Scientist: The site is a helical surface on a bacterial ABM domain-containing protein, where leucines lie among arginines and glutamates. How does a nanobody cover the greasy side chains while satisfying the charged ones beside them?

The target is: MTACFAVIFTSTRTEGDNGYAEAAERMDLLVREQPGFLGVESVRGADGVGITVSYWQSEAAILAWRQHPEHRLIQERGRLQWYSAFHTRVCKVEREYRFSL

The starting nanobody is: EVQLLESGGGLVQPGGSLRLSCAASGFSSGNDIDSWVRQAPGKGPEWVSGIIISGGPSYYARSVKGRFTISRDNSKNTLYLQMNSLRAEDTAVYYCARSVEDYDGLGEETVKYYRGQGTLVTVSS

Backbone model:
């Protein structure tokens, strides 16, 4: 299935885990069950800067995920404890190219 | 305008209980989230618990899970934190906070944070 939308979340972590790893694991399990979810890619550098890109069939699916009660509470905790900065972009995928051996 | 007023803090012995209250006024209904955040001297803020005003699950930091209970009385627009089995490490100023979705006049959705002045909880023998 071709991805139609991408959500790019760029963040800088505060010091310490503070329950982040457990919450991130829970969100990874939960997001994979959401209607319209197509996939996710995530990396975080040693300096605490991270990028997560999630892929969705529609903007409606993105909105439903943003409004999910567990996700909203985790976002609030992130704003209050885990991140010193973050930025979210919602993008439409206009073209795609794949390569693999 | 909007206000959050905490009460119920005080001095309590280890193992004791306290109930904190947070009266809210001036807020519109919507997708708001209420939280308790605490700050011990010399430390950064620590999220304690959160609940969605319209109803839904509540969540807790691992350090308080099983000991603290968050709840709301929507008829009084009041947030509560029942704190049981208190420990010395629970000593902090406790703040209630509300996150409200707001628009900046350009059609962009933003989240606005409100926090009360706090109530001191001291757990000491």
């Amino acid at each position: 299935m071709t991805a139609c939308f991408a959500v790019i979340f760029t963040s800088t972590r505060t010091e310490g885990d503070n329950g982040y790893a457990e919450a991130a694991e829970r969100m990874d399990l939960l997001v994979r069950e959401q209607p319209g979810f197509l996939g996710v890619e995530s990396v975080r550098g040693a300096d605490g800067v991270g990028i997560t890109v999630s892929y969705w069939q529609s903007e409606a699916a993105i909105l439903a995920w943003r409004q999910h009660p567990e996700h909203r509470l985790i976002q609030e905790r992130g704003r209050l404890q885990w991140y010193s900065a973050f930025h979210t972009r919602v993008c439409k995928v206009e073209r795609e190219y794949r390569f693999s051996l | 305008e909007v206000q959050l007023l905490e009460s119920g803090g005080g001095l309590v012995q280890p193992g004791g209980s306290l109930r904190l209250s947070c009266a809210a006024s001036g807020f519109s209904s919507g997708n708001d989230i209420d939280s308790w955040v605490r700050q011990a001297p010399g430390k950064g803020p620590e999220w304690v618990s959160g609940i969605i005003i319209s109803g839904g699950p509540s969540y807790y930091a691992r350090s308080v899970k099983g000991r603290f209970t968050i709840s709301r009385d929507n008829s009084k627009n009041t947030l509560y934190l029942q704190m049981n089995s208190l420990r010395a490490e629970d000593t902090a100023v406790y703040y209630c906070a509300r996150s409200v979705e707001d628009y900046d006049g350009l059609g962009e959705e933003t989240v606005k944070y409100y926090r009360g002045q706090g109530t001191l909880v001291t757990v000491s023998s």

Colleague: Every structure and binding effect here is a prediction, and none of these binders has been made or assayed. Numbering runs sequentially along each chain. At the start, CDR1 meets target R72 and E76, CDR2 covers target P69 and L73, and CDR3 reaches target R66, E76, R79 and L80.

Scientist: The first candidate pairs N31Q with D32L in CDR1. How does it fare?

Colleague: It underperforms the start in silico. Binder N31 has a backbone hydrogen bond with target R72, which D32 only grazes. The mutant cannot be placed reliably, so its contacts are unknown, and neither mutation can be blamed alone.

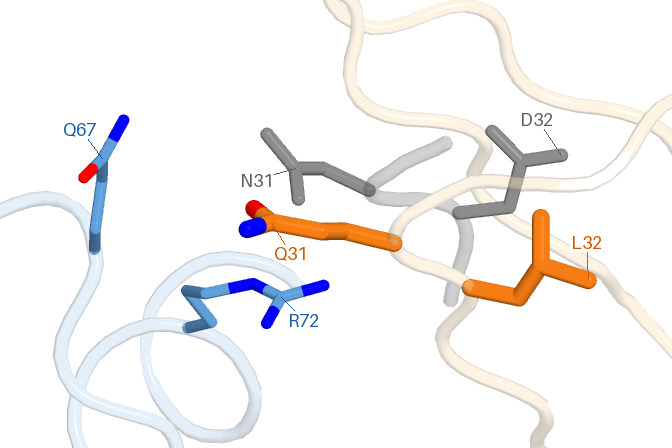
Binder mutations N31Q and D32L near target Q67 and R72, with old side chains gray, new ones orange and target residues blue. Each close-up shows one of several predicted models, with close polar atoms joined by dashes; a bond that most other predictions lack is treated as absent in the text.

Scientist: What about Y113E in CDR3?

Colleague: It runs about level with the start in silico. The tyrosine rests against target L80, whereas the glutamate brings a negative charge close to target E76. That looks unfavorable, so the contacts don't explain the tie. The start remains the current lead.

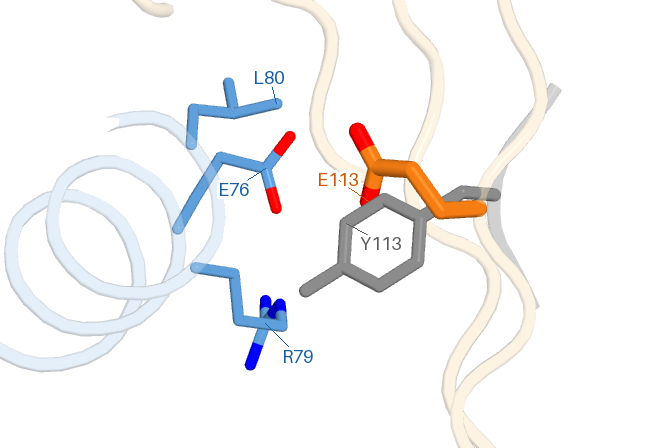
Y113E with target E76, R79 and L80.

Scientist: And E101Y, in the same loop?

Colleague: That candidate outperforms the start in silico by a wide margin and becomes the current lead. The glutamate has no consistent partner, while the tyrosine hydrogen bonds to target E76 and R79. A neutral hydroxyl can both donate and accept, which probably suits this pair of opposite charges. Elsewhere, binder W47 gains contact with target L80, binder P57 meets target L73, and binder Y59 trades its hydrogen bond to target E70 for one to R77.

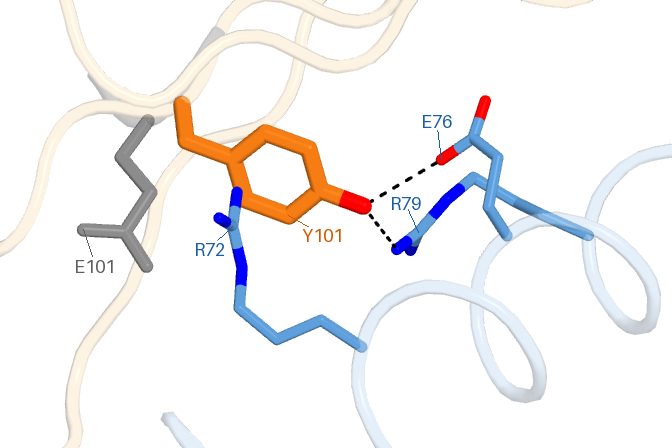
E101Y with target R72, E76 and R79.

Scientist: What happens with another aromatic there, Y101W?

Colleague: It heavily underperforms the current lead in silico. Tyrosine's hydrogen bonds to target E76 and R79 give way to a complex with no dependable arrangement. Tryptophan is larger and lacks the hydroxyl, so either shape or polarity could be responsible.

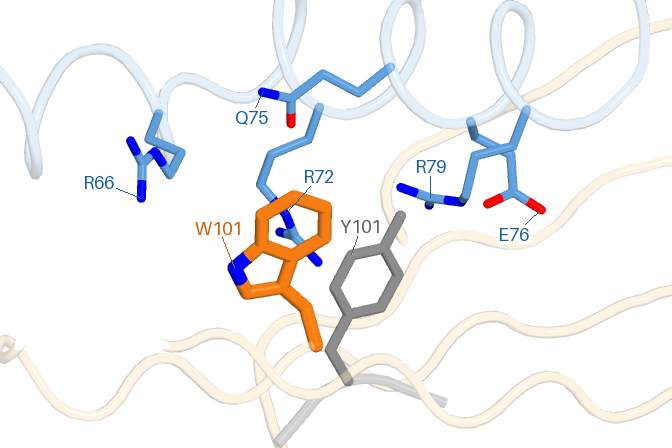
Y101W amid target R66, R72, Q75, E76 and R79.

Scientist: Further along CDR3, how does Y103Q do?

Colleague: In silico it underperforms by a large margin. Binder Y103 only brushes target R66, Q67 and R72, and glutamine keeps just the light touch on Q67. CDR2 contacts change too, with binder P57 losing target P69 and L73. The ring may help hold the loop or the binder's orientation, since its direct contacts seem too faint to explain so much.

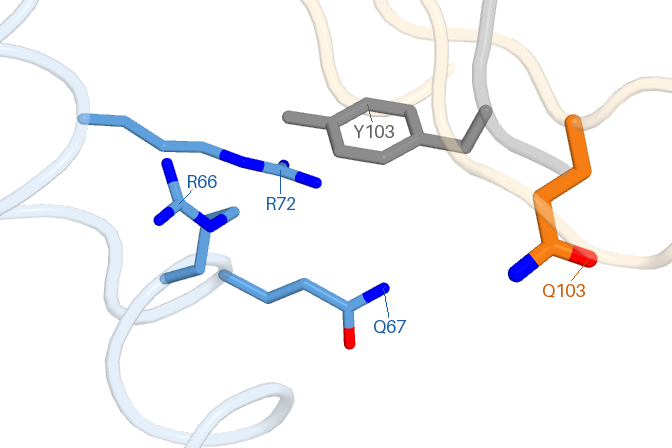
Y103Q beside target R66, Q67 and R72.

Scientist: Suppose CDR3 takes E109Y.

Colleague: The candidate roughly matches the current lead in silico and isn't kept. Binder E109 forms a salt bridge with target R66. The tyrosine lies against that arginine instead, while neighboring binder E108 picks up the salt bridge, which may compensate.

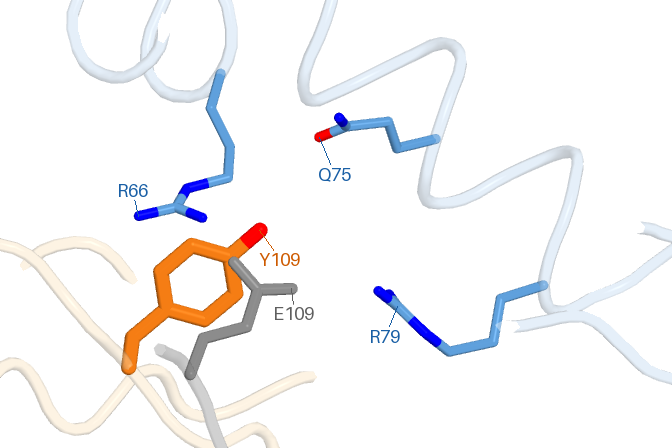
E109Y with target R66, Q75 and R79.

Scientist: And G107T, nearby?

Colleague: There is little change in silico, so glycine stays. Its backbone hydrogen bond with target R66 is replaced by a glancing contact from threonine, suggesting that this bond contributes little.

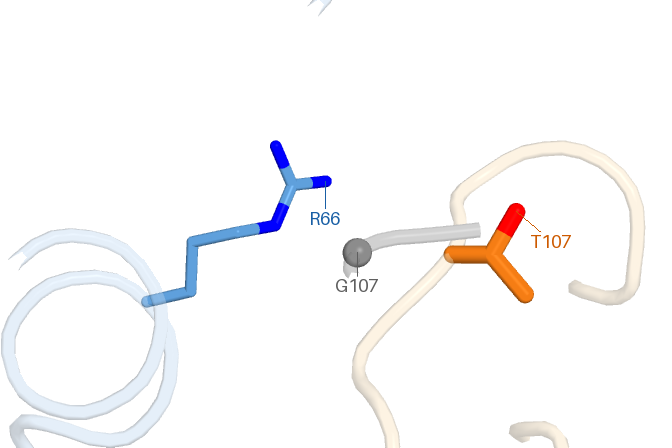
G107T near target R66, with the old binder laid onto the new pose.

Scientist: What does S99R do, near the base of CDR3?

Colleague: It underperforms severely in silico. The serine hydrogen bonds to target E76, and the arginine version has no trustworthy placement. Arginine might look a natural partner for glutamate, but it is much longer, and target R79 is close by. Crowding or charge repulsion is plausible.

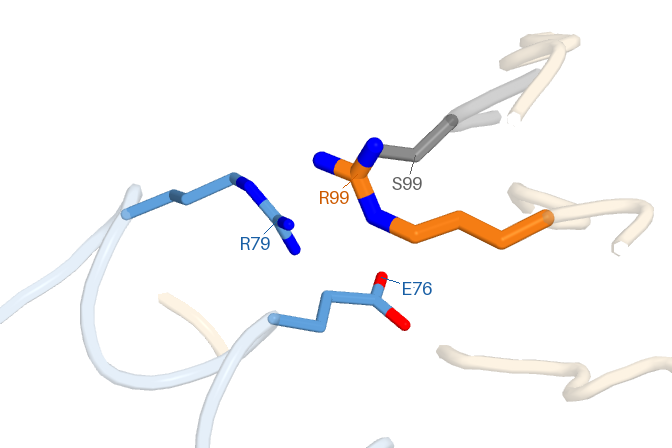
S99R with target E76 and R79.

Scientist: Back at binder position 113, what about Y113L?

Colleague: This one underperforms the current lead in silico. Leucine still touches target L80, as tyrosine does, but the surroundings shift. Binder S35 gains a hydrogen bond to target E76 while binder Y101 loses its own, and binder Y59 lets go of target R77. The cost may lie in those indirect changes.

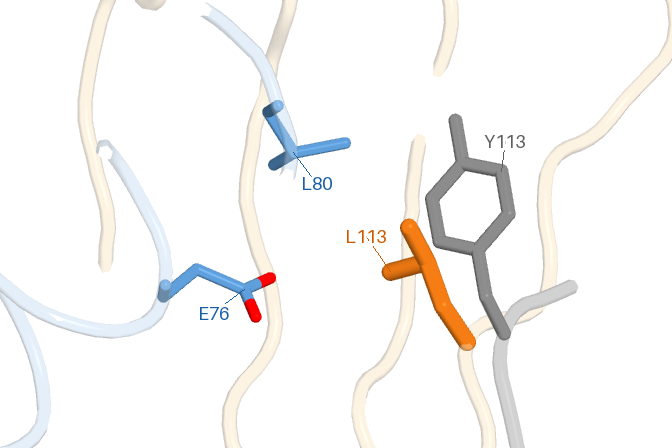
Y113L beside target E76 and L80.

Scientist: How does Y103F compare?

Colleague: It is about even with the current lead in silico, and tyrosine is retained. Phenylalanine still skims target Q67 and R72, though no longer R66. Set beside the glutamine result, this suggests that the ring matters and the hydroxyl is dispensable.

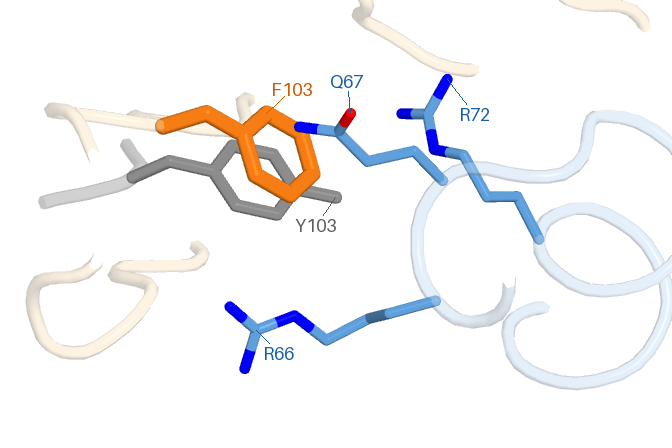
Y103F with target R66, Q67 and R72.

Scientist: And the same swap in CDR2, Y59F?

Colleague: Here the candidate greatly underperforms in silico. Binder Y59 lies along target L73, I74 and R77 and hydrogen bonds to R77. Phenylalanine sits against target E70 and L73 instead, while binder W47 loses target L80 and binder P57 loses target L73. My inference is that a ring at this position needs its hydroxyl to settle favorably.

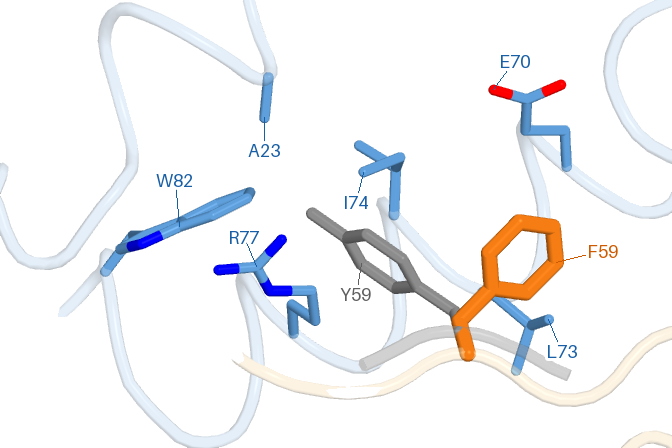
Y59F among target A23, E70, L73, I74, R77 and W82.

Scientist: What comes of V111W in CDR3?

Colleague: It makes no real difference in silico, so valine stays. Both side chains lean on target R79, and tryptophan's extra surface apparently adds nothing useful.

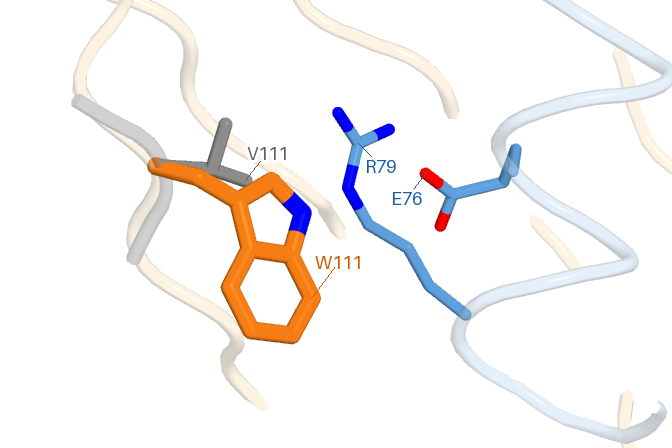
V111W near target E76 and R79.

Scientist: What about S99T?

Colleague: It sharply underperforms the current lead in silico. Threonine keeps a hydroxyl like the one serine offers target E76, yet no reliable binding geometry emerges. Since arginine also fares poorly, the position probably has little room, even for an added methyl group.

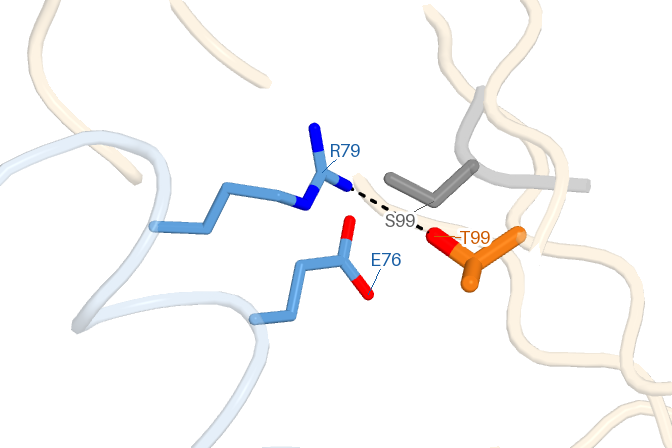
S99T beside target E76 and R79.

Scientist: Over in CDR1, how does S35Y fare?

Colleague: By a wide margin, it underperforms in silico. The serine makes only light contact with target E76 and L80, whereas tyrosine hydrogen bonds to target R79 and presses on L80. However, binder N31 loses its backbone bond with target R72, binder I33 loses target E76, and binder V37 loses target L80. The larger residue seems to make its contacts at its neighbors' expense.

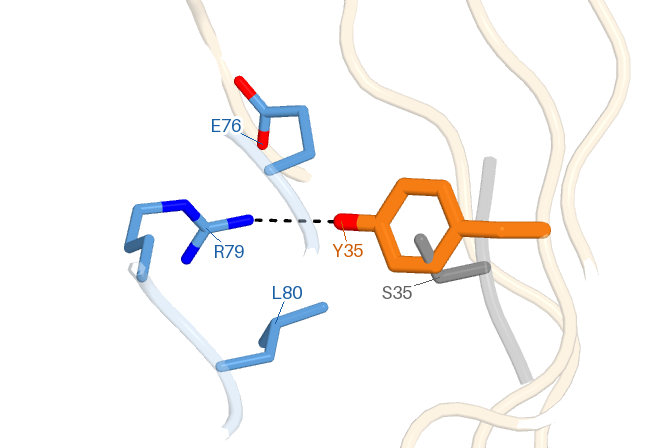
S35Y with target E76, R79 and L80.

Scientist: And P57Y in CDR2?

Colleague: It outperforms the current lead in silico and takes its place, carrying E101Y along. Proline contacts target P69 and L73. Tyrosine keeps P69, and binder I33 now reaches L73. Aromatic rings often stack well against proline, which may help here, though the contacts alone don't settle the reason.

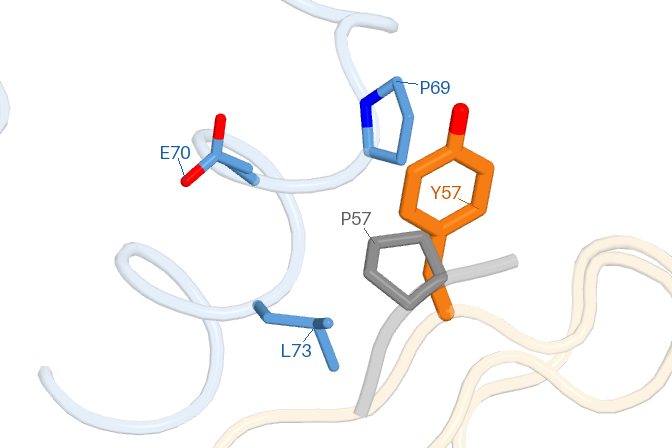
P57Y near target P69, E70 and L73.

Scientist: What happens when Y59A and Y113L come together?

Colleague: The pair outperforms in silico, and both mutations join the current lead. Alanine gives up tyrosine's contacts with target I74 and R77 and only grazes L73, while leucine maintains the contact with target L80. Binder A97 now meets L80 too, and binder S35 nestles against target E76 with a hydrogen bond as binder Y101 loses its bond there. Y113L alone underperforms in an earlier background and Y59A never appears alone, so neither gets individual credit. The smaller side chains may together let the surfaces settle differently.

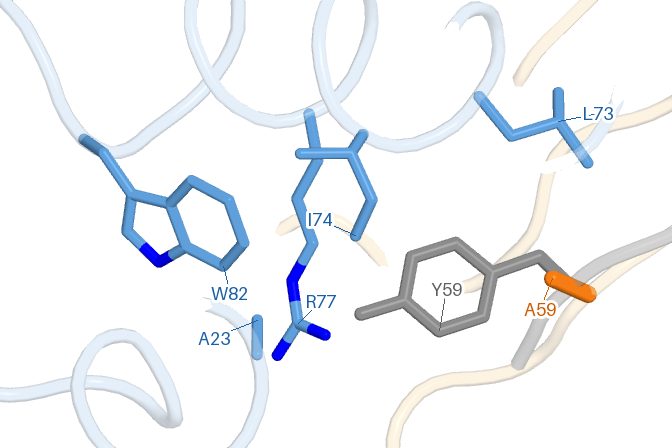
Y59A, from the paired mutations, with target A23, L73, I74, R77 and W82.

Scientist: How about I52P in CDR2?

Colleague: That candidate strongly underperforms the current lead in silico. Isoleucine spans target P69 and L73, while proline keeps only L73. Binder W47 also loses target L80, although binder E109 gains a salt bridge with target R72. Proline's shorter reach and constrained backbone may both disturb the fit.

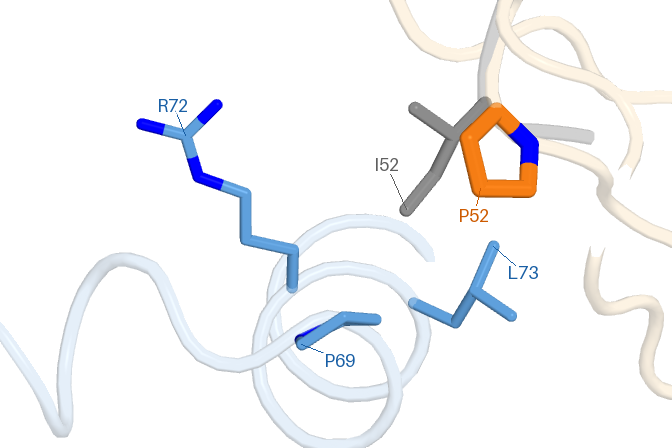
I52P with target P69, R72 and L73.

Scientist: Which design ranks highest overall?

Colleague: The one carrying P57Y, Y59A, E101Y and Y113L. It far outperforms the start in silico, and its interface is predicted with confidence.

Its sequence is: EVQLLESGGGLVQPGGSLRLSCAASGFSSGNDIDSWVRQAPGKGPEWVSGIIISGGYSAYARSVKGRFTISRDNSKNTLYLQMNSLRAEDTAVYYCARSVYDYDGLGEETVKLYRGQGTLVTVSS

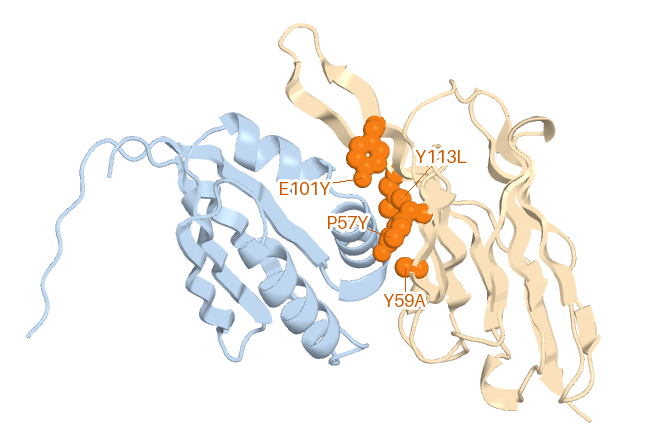
The whole final complex, with the target pale blue, the binder pale orange and side chains that differ from the start as orange spheres.

Scientist: So what does this target want from a binder?

Colleague: The predictions favor neutral hydrogen bonding groups facing target E76 and R79. That means tyrosine at binder 101, which in the final model bonds to R79 and lies against target R72, and small serines at binder 35 and 99.

They also favor nonpolar cover on either side. Binder I52 and Y57 shield target P69 and L73, with binder I33 joining at L73, while binder V37, W47, A97 and L113 gather around target L80. Alanine at binder 59 is supported only alongside L113. An aromatic ring is preferred at binder 103 despite its faint contacts, whereas positions 107, 109 and 111 tolerate the mutations tried without benefit.

For predicted binding, avoid extra bulk at binder 35 or 99, tryptophan at 101, glutamine at 103, proline at 52, phenylalanine at 59, and N31Q paired with D32L. Judge each mutation across the whole interface, because a new local contact can come with losses elsewhere.